The target was the DUF306 domain-containing protein from Thioclava, possibly a single domain of it.

Target sequence: MFDLSKKIAARVATLGLAVALAACMPSGTSDAQTLASKVEALRAYDLATVDGKAPNRAIRFYIGDNSRFAVCGHCLCVTGVMFAPYPALGIRPTSASPTFACEQETPEFKADAGLAQLFFDMKKAQVEGAAVTFSGSGDHVMVFQRGGSDLTPP

Starting minibinder sequence: MSLPLEPIEYEGFTFYPLQIRNGDDDYYLVFVKKNGKNYGFIIEADKKDPEEVVKEAYEKLKKLD

The predicted pose of the binder on its target:
């Protein structure tokens, strides 16, 4: 519906009101108040424990801009956005990308998918130094530890 | 616990739906292979059963080569 030529015309009409364009930018309270403001962006956080035990799969989570994030294992990545104020964890998925490394029927894919499901079911996050603890899906707890600047999915 | 992904056969494809719940927001991640390529879709659950979710994923899959 919205044509590029109409978009250009609207911007030309507001050239003398550059302040008005800035005022039209979406006010993202989710960006200022979410978990994204509490963790180090562009750093991988490595899944360290699930329910107090070492996981049998490597999962990383990454914070991007505008409260966007990704949860990635070897077999899949799920991206999403955060919208609830910290320490609540309100998250919504935006894409799901199987990798070339795995087929959906394999135990590896199912294990990675199960950990992604558990992450997306979490309701709370708590940052303590380099650790982020997710909870609120039943009795389950996931702890991630801040890793290095290598953003390669596992 | 809630795994493995349970496959659903529909229109010649095998779909793997994975339900995600976060508060009142429910979604499915639906994985499927077509012509050697792997696809993933996000479908709002909205009280749909898995068969309805797979039908929606199929309609999206039909539009892709």
């Amino acid at each position: 519906m919205f044509d590029l030529s109409k978009k250009i015309a609207a911007r030309v009409a507001t050239l003398g009101l550059a302040v008005a364009l800035a005022a039209c930018m979406p006010s993202g309270t989710s960006d200022a108040q979410t978990l994204a403001s509490k963790v180090e962006a562009l750093r991988a956080y490595d899944l360290a424990t699930v329910d107090g035990k070492a996981p049998n799969r490597a999962i990383r989570f990454y914070i991007g801009d505008n409260s966007r994030f990704a949860v990635c294992g070897h077999c899949l990545c799920v991206t999403g956005v955060m919208f609830a104020p910290y320490p609540a964890l309100g998250i919504r998925p935006t894409s799901a990308s199987p990798t070339f490394a795995c087929e959906q029927e394999t135990p590896e894919f199912k294990a990675d998918a199960g950990l992604a499901q558990l992450f997306f079911d979490m309701k709370k996050a708590q940052v303590e130094g380099a650790a982020v603890t997710f909870s609120g899906s039943g009795d389950h707890v996931m702890v991630f530890q801040r890793g290095g600047s290598d953003l390669t999915p596992p | 616990m809630s795994l493995p992904l349970e496959p659903i056969e529909y229109e010649g494809f095998t779909f793997y739906p994975l339900q995600i719940r976060n508060g009142d927001d429910d979604y499915y991640l639906v994985f499927v292979k077509k012509n050697g390529k792997n696809y993933g879709f996000i479908i709002e659950a909205d009280k749909k059963d898995p068969e309805e979710v797979v039908k929606e994923a199929y309609e999206k899959l039909k539009k892709l080569d």

All structures were predicted, and the changes in binding came from a computational model's assessment of them, not from measurement.

## Variant 1: Phe31→Leu

The binder edit Phe31→Leu was predicted to destabilize the complex relative to the starting design, which remained the template, the best design so far. On the binder's third strand, Phe31 had rested against target Ala96, Pro98, Gln104 and Phe109. The variant could not be placed reliably, but leucine probably lacked the breadth to span this patch as a flat aromatic ring did.

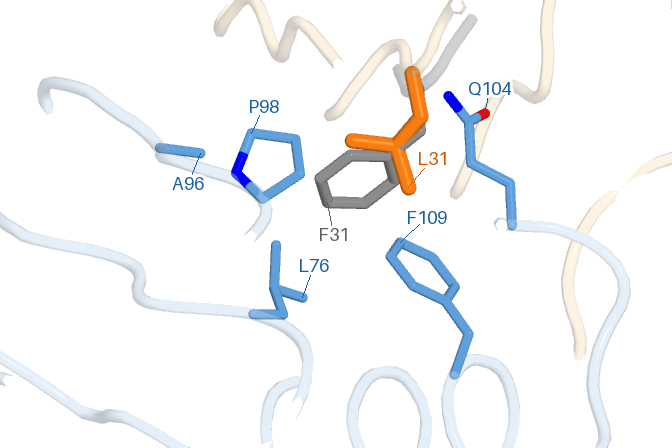
Phe31→Leu near target Ala96, Pro98, Gln104 and Phe109, with the old side chain gray, the new one orange and target residues blue. Here and below, any dashes link polar atoms that lie close in one sampled model; only those that persist from model to model count as bonds in the text.

## Variant 2: Ile20→Phe

Ile20→Phe, on the second strand, also gave a less stable predicted complex. Isoleucine had made a hydrophobic contact with Phe120 in a target helix. No dependable arrangement emerged with phenylalanine, whose rigid ring may have been too bulky for the site.

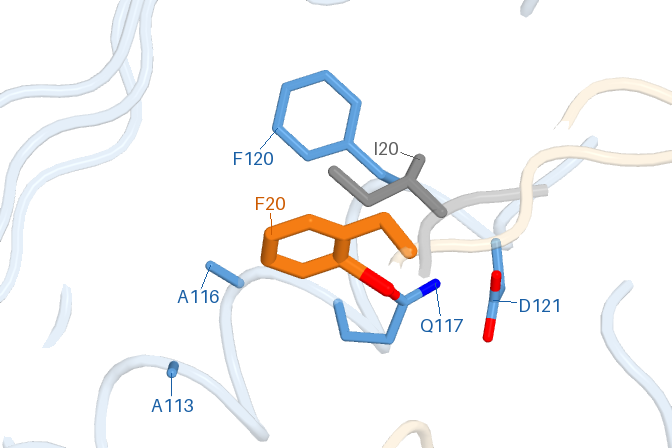
Ile20→Phe beside target Ala116, Gln117 and Phe120.

## Variant 3: Gly23→Asp and Phe31→Met

Together, Gly23→Asp and Phe31→Met were predicted to destabilize the complex. Binder Gly23, in a loop, had only grazed target Lys123, whereas Phe31 had bridged strand, loop and helix residues of the target. The new interface was uncertain, and either the lost ring or the loss of glycine's backbone freedom could have been responsible.

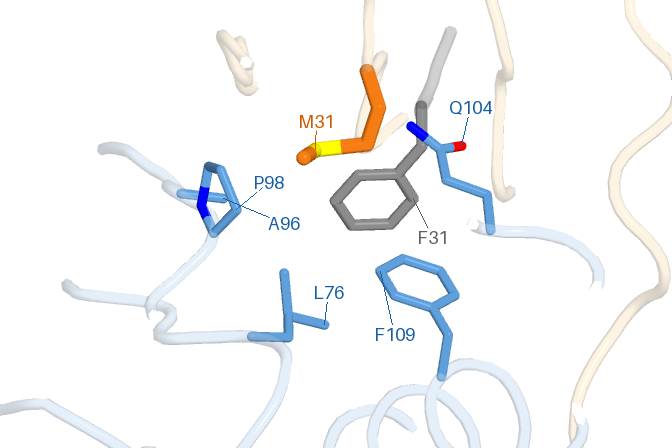
Phe31→Met among target Leu76, Ala96, Pro98, Gln104 and Phe109.

## Variant 4: Phe31→His and Ile42→Phe

Predicted stability fell with Phe31→His and Ile42→Phe. On the binder's fourth strand, Ile42 had lain along target Pro93, Thr94 and Ser95. Phenylalanine added bulk there, while histidine made the ring at position 31 smaller and more polar. Both were plausible costs, though no trustworthy structure showed their effects.

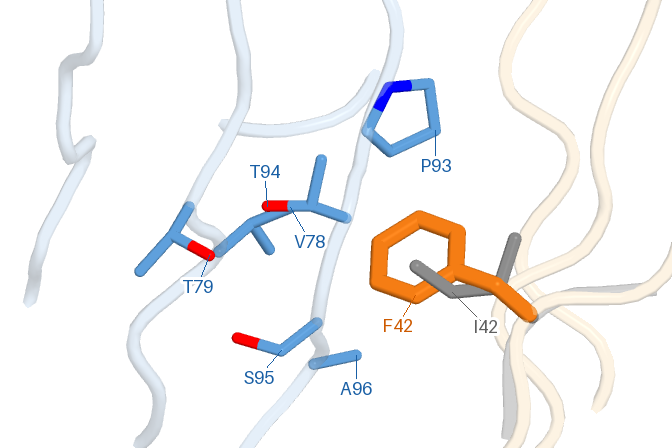
Ile42→Phe, overlaid on the template's pose, near target Pro93, Thr94 and Ser95.

## Variant 5: Met1→Leu

At the binder's N-terminus, Met1→Leu was expected to destabilize the complex. Methionine had touched target His140, and with leucine the binder's placement became doubtful. That peripheral contact did not readily explain the result.

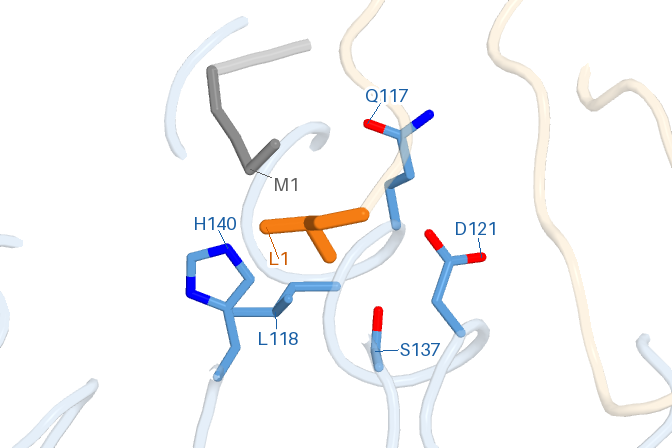
Met1→Leu, superimposed on the template's pose, near target Gln117, Leu118 and His140.

## Variant 6: Gly40→Glu

Gly40→Glu, on the fourth strand, destabilized the modelled complex. Glycine had lightly brushed target Ala96 and Pro98. The variant had no well-defined binding mode, perhaps because a long, charged side chain would have shed water against these nonpolar residues without gaining a countercharge.

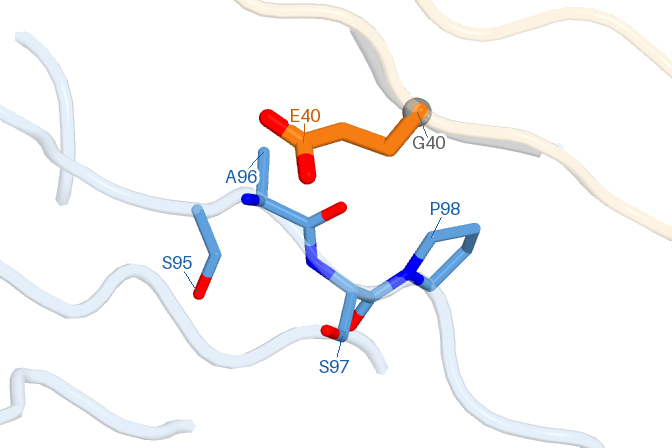
Gly40→Glu, laid onto the template's pose, beside target Ser95, Ala96, Ser97 and Pro98.

## Variant 7: Tyr16→Ala and Leu29→Ile

The pair Tyr16→Ala and Leu29→Ile was predicted to be destabilizing. On the binder's second strand, Tyr16 had leaned against target loop residues Gln104 and Glu105; on the third, Leu29 had met target Val78 and Ala96. Removing the ring or moving the aliphatic branch toward the backbone might have spoiled the fit, but the new contacts could not be established.

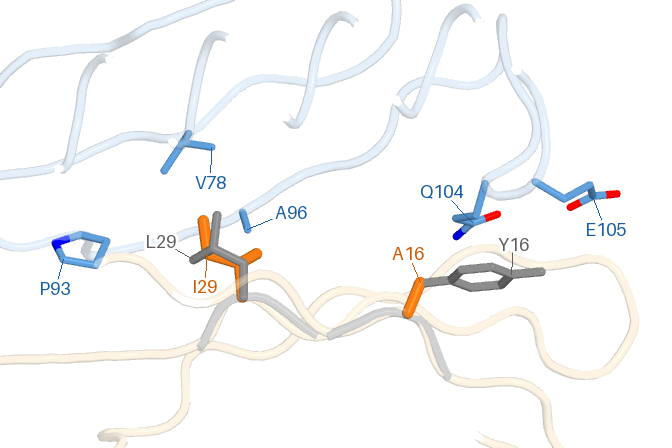
Leu29→Ile and Tyr16→Ala, overlaid on the template's pose, with target Val78, Ala96, Gln104 and Glu105.

## Variant 8: Pro4→Asp and Tyr39→Trp

With Pro4→Asp and Tyr39→Trp, the computed complex was destabilized, so the starting design remained the template. Binder Pro4, in a loop, had made no persistent contact, and Tyr39, on the fourth strand, had only skimmed target Pro98 and Gln104. The variant's orientation was unresolved, and such faint contacts offered no clear explanation.

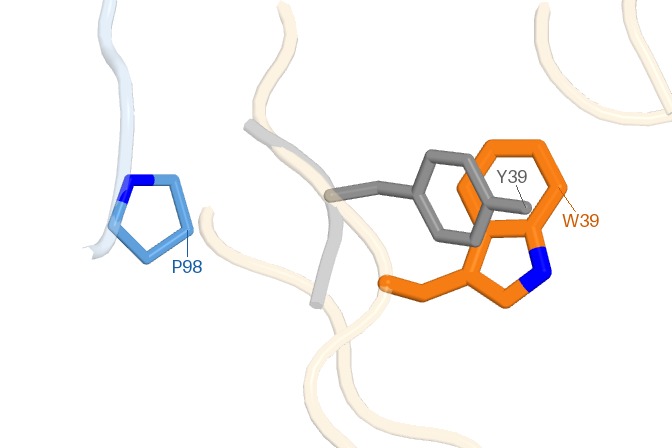
Tyr39→Trp, superimposed on the template's pose, near target Pro98.

## Variant 9: Ile20→Leu

Ile20→Leu was predicted to stabilize the complex, and this variant became the template. Leucine kept the contact with target Phe120 and also reached Pro93 and Gln117, linking a target strand to a helix. Since the two side chains are isomers, the gain probably came from shape, with leucine branching farther from the backbone. Elsewhere, binder Leu5 gained contact with target Lys110, while binder Arg21 lost its backbone hydrogen bond to target Asp121.

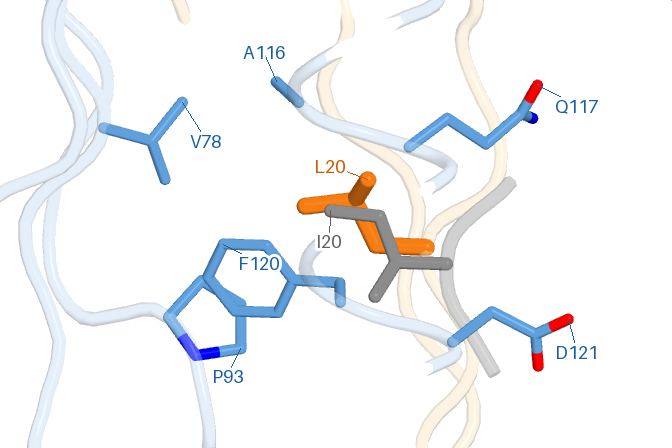
Ile20→Leu among target Val78, Pro93, Gln117 and Phe120.

## Variant 10: Asn22→Arg and Ile42→Ala

Combining Asn22→Arg with Ile42→Ala was predicted to destabilize the complex severely. Asn22, on the binder's second strand, had hydrogen-bonded to the backbone of target Ile91, Phe120 and Met122. Its compact amide can both donate and accept hydrogen bonds, which the long, donor-only side chain of arginine probably could not mimic. Alanine also offered less surface to target Pro93 through Ser95. No reliable interface emerged, and neither edit could be blamed alone.

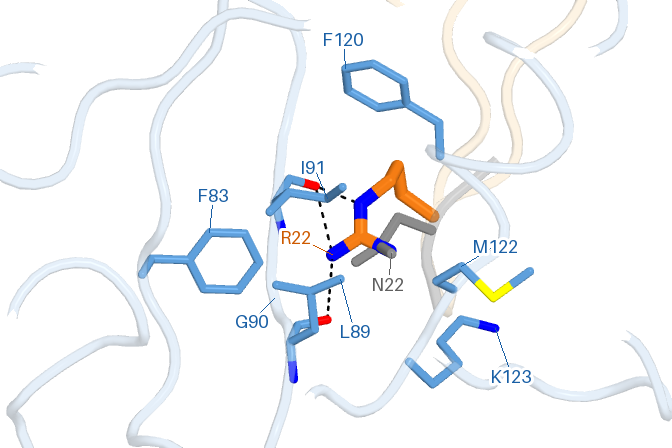
Asn22→Arg near target Leu89, Ile91, Phe120 and Met122.

## Variant 11: Leu3→Asp and Gly40→Ala

Leu3→Asp with Gly40→Ala stabilized the predicted complex, and both entered the template. Binder loop position 3 had no lasting target contact before or after. Alanine at position 40 settled against target Ala96, which glycine had scarcely reached, and binder Asp25 gained contacts with target Phe83 and Arg92. A methyl group filling a small gap was a plausible cause, although the edits were not tested separately.

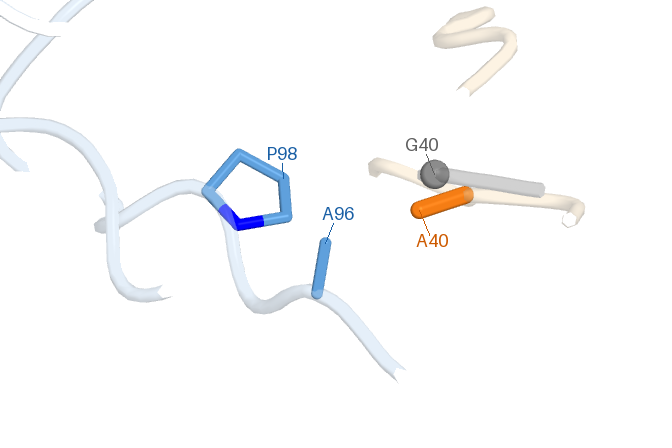
Gly40→Ala beside target Ala96 and Pro98.

## Variant 12: Leu20→Ile

The reversion Leu20→Ile brought a large predicted destabilization, and leucine was retained. It had joined target Pro93, Gln117 and Phe120, whereas isoleucine left the binder without a convincing placement. This supported the inference that branching mattered here, beyond hydrophobicity.

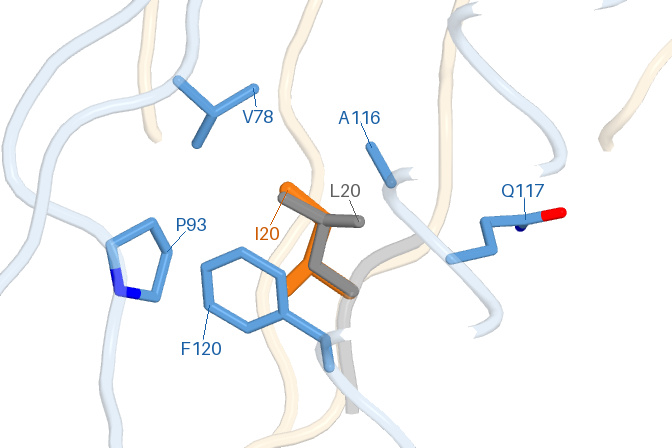
Leu20→Ile, laid onto the template's pose, with target Pro93, Gln117 and Phe120.

## Variant 13: Pro4→Ser and Leu5→Arg

The loop edits Pro4→Ser and Leu5→Arg were predicted to destabilize the complex. Binder Leu5 had nestled against target helix residues Phe109, Lys110 and Ala113, but arginine merely brushed Lys110, Gly114 and Gln117. Position 4 stayed marginal, and added contact between binder Tyr27 and target Arg92 did not compensate. Lost hydrophobic packing seemed the likeliest cost, perhaps compounded by placing a positive charge near lysine.

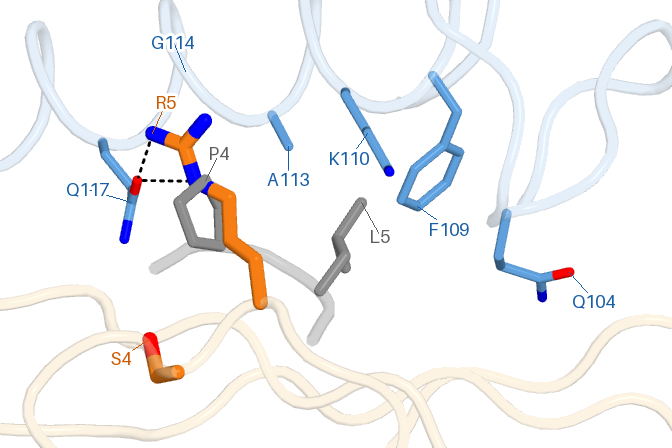
Leu5→Arg and Pro4→Ser near target Phe109, Lys110, Ala113 and Gln117.

## Variant 14: Asp25→Glu and Ile42→Val

Asp25→Glu and Ile42→Val jointly stabilized the modelled complex and were carried forward. On the third strand, glutamate still lay against target Phe83 and Arg92 but lacked aspartate's salt bridge to the latter. Valine kept target Pro93 and Ser95 while giving up Thr94, and binder Tyr27 gained contact with target Arg92. These mixed changes did not clearly explain the improvement.

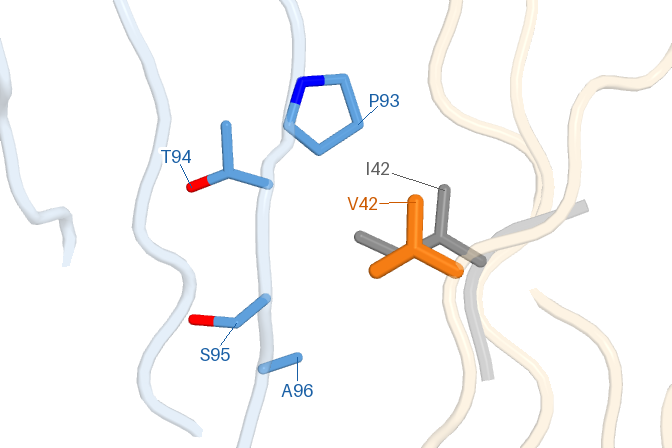
Ile42→Val alongside target Pro93, Thr94, Ser95 and Ala96.

## Variant 15: Leu20→Ala

Leu20→Ala was predicted to destabilize the complex strongly. The variant could not be positioned with confidence, but a lone methyl group was presumably too short to fill the space leucine had occupied between target Pro93, Gln117 and Phe120.

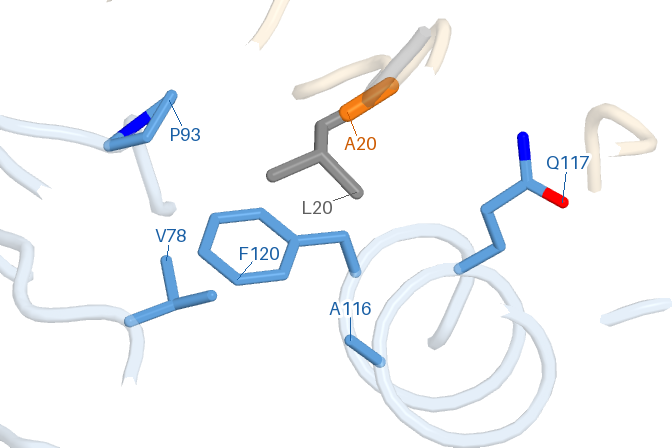
Leu20→Ala, overlaid on the template's pose, near target Pro93, Gln117 and Phe120.

## Variant 16: Gln19→Glu and Phe31→Val

Computed stability dropped sharply with Gln19→Glu and Phe31→Val. Position 19, on the binder's second strand, kept its backbone hydrogen bond to target Gln117. Valine still met target Pro98, Gln104 and Phe109 but no longer reached Leu76 or Ala96. Binder Leu5 also lost target Lys110 and Ala113, and binder Glu25 lost target Phe83. Removing the ring may have loosened the wider interface, although the added charge could have contributed.

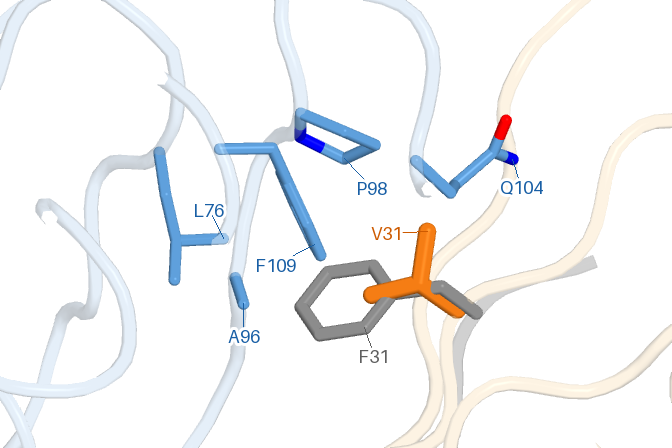
Phe31→Val among target Leu76, Ala96, Pro98, Gln104 and Phe109.

## Variant 17: Arg21→Lys and Asn38→Ser

Arg21→Lys and Asn38→Ser left predicted stability essentially unchanged, and the template was kept. On the second strand, either basic residue only grazed target Phe120 and Asp121. On the fourth, serine preserved contact with target Pro98 but lost asparagine's hydrogen bond to Gln104. A new salt bridge between binder Glu25 and target Arg92 may have offset that loss.

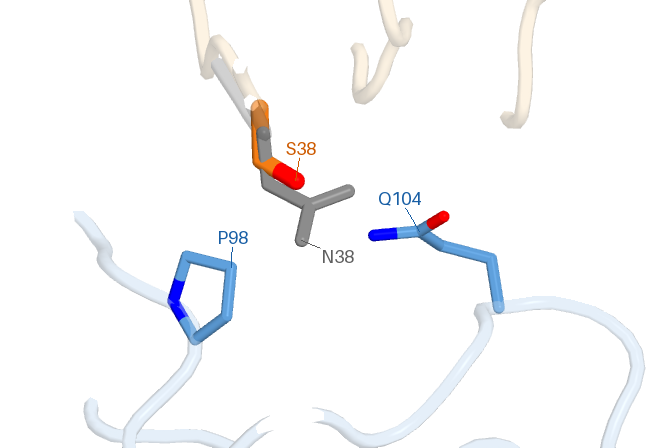
Asn38→Ser beside target Pro98 and Gln104.

## The final design

Variant 14 was the best overall, carrying Leu3→Asp, Ile20→Leu, Asp25→Glu, Gly40→Ala and Ile42→Val. Its interface was confidently modelled, and its complex was predicted to be far more stable than that of the starting design.

Final sequence: MSDPLEPIEYEGFTFYPLQLRNGDEDYYLVFVKKNGKNYAFVIEADKKDPEEVVKEAYEKLKKLD

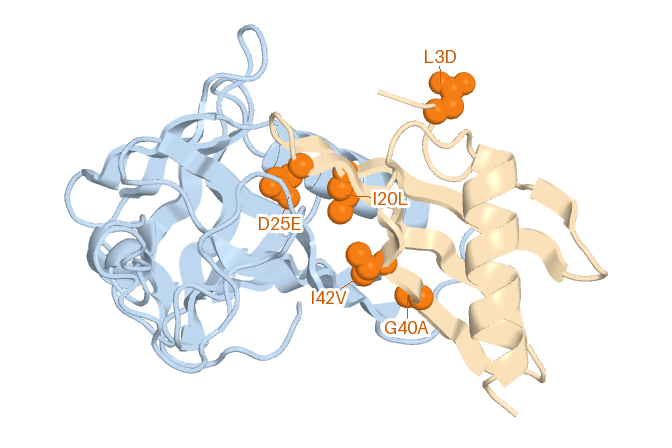
The whole final complex, with the target pale blue, the binder pale orange and side chains that differ from the start as orange spheres.

## What the predictions favored

The predictions favored binder strands presenting closely fitted nonpolar side chains to the target's strands and helical surface. The clearest preferences were at binder positions 20 and 31. Leucine at 20, against target Pro93, Gln117 and Phe120, was preferred to isoleucine, phenylalanine and alanine. Phenylalanine at 31 covered target Leu76, Ala96, Pro98, Gln104 and Phe109, and every variant replacing it fared worse, though only leucine was tested alone.

Evidence from paired edits was less direct. It favored keeping binder Leu5 against the target helix, Asn22 bonded to the target backbone, and Tyr16 and Leu29 in place. It also supported modest nonpolar residues on the fourth strand, with alanine at 40 over target Ala96 and valine at 42 beside target Pro93 and Ser95. Positions 21 and 38 tolerated a pair of conservative edits, and a salt bridge from position 25 appeared dispensable.

The changes to avoid were reshaping Leu20, replacing Phe31, and placing glutamate at 40 or leucine at 1, and probably also arginine at 5 or 22.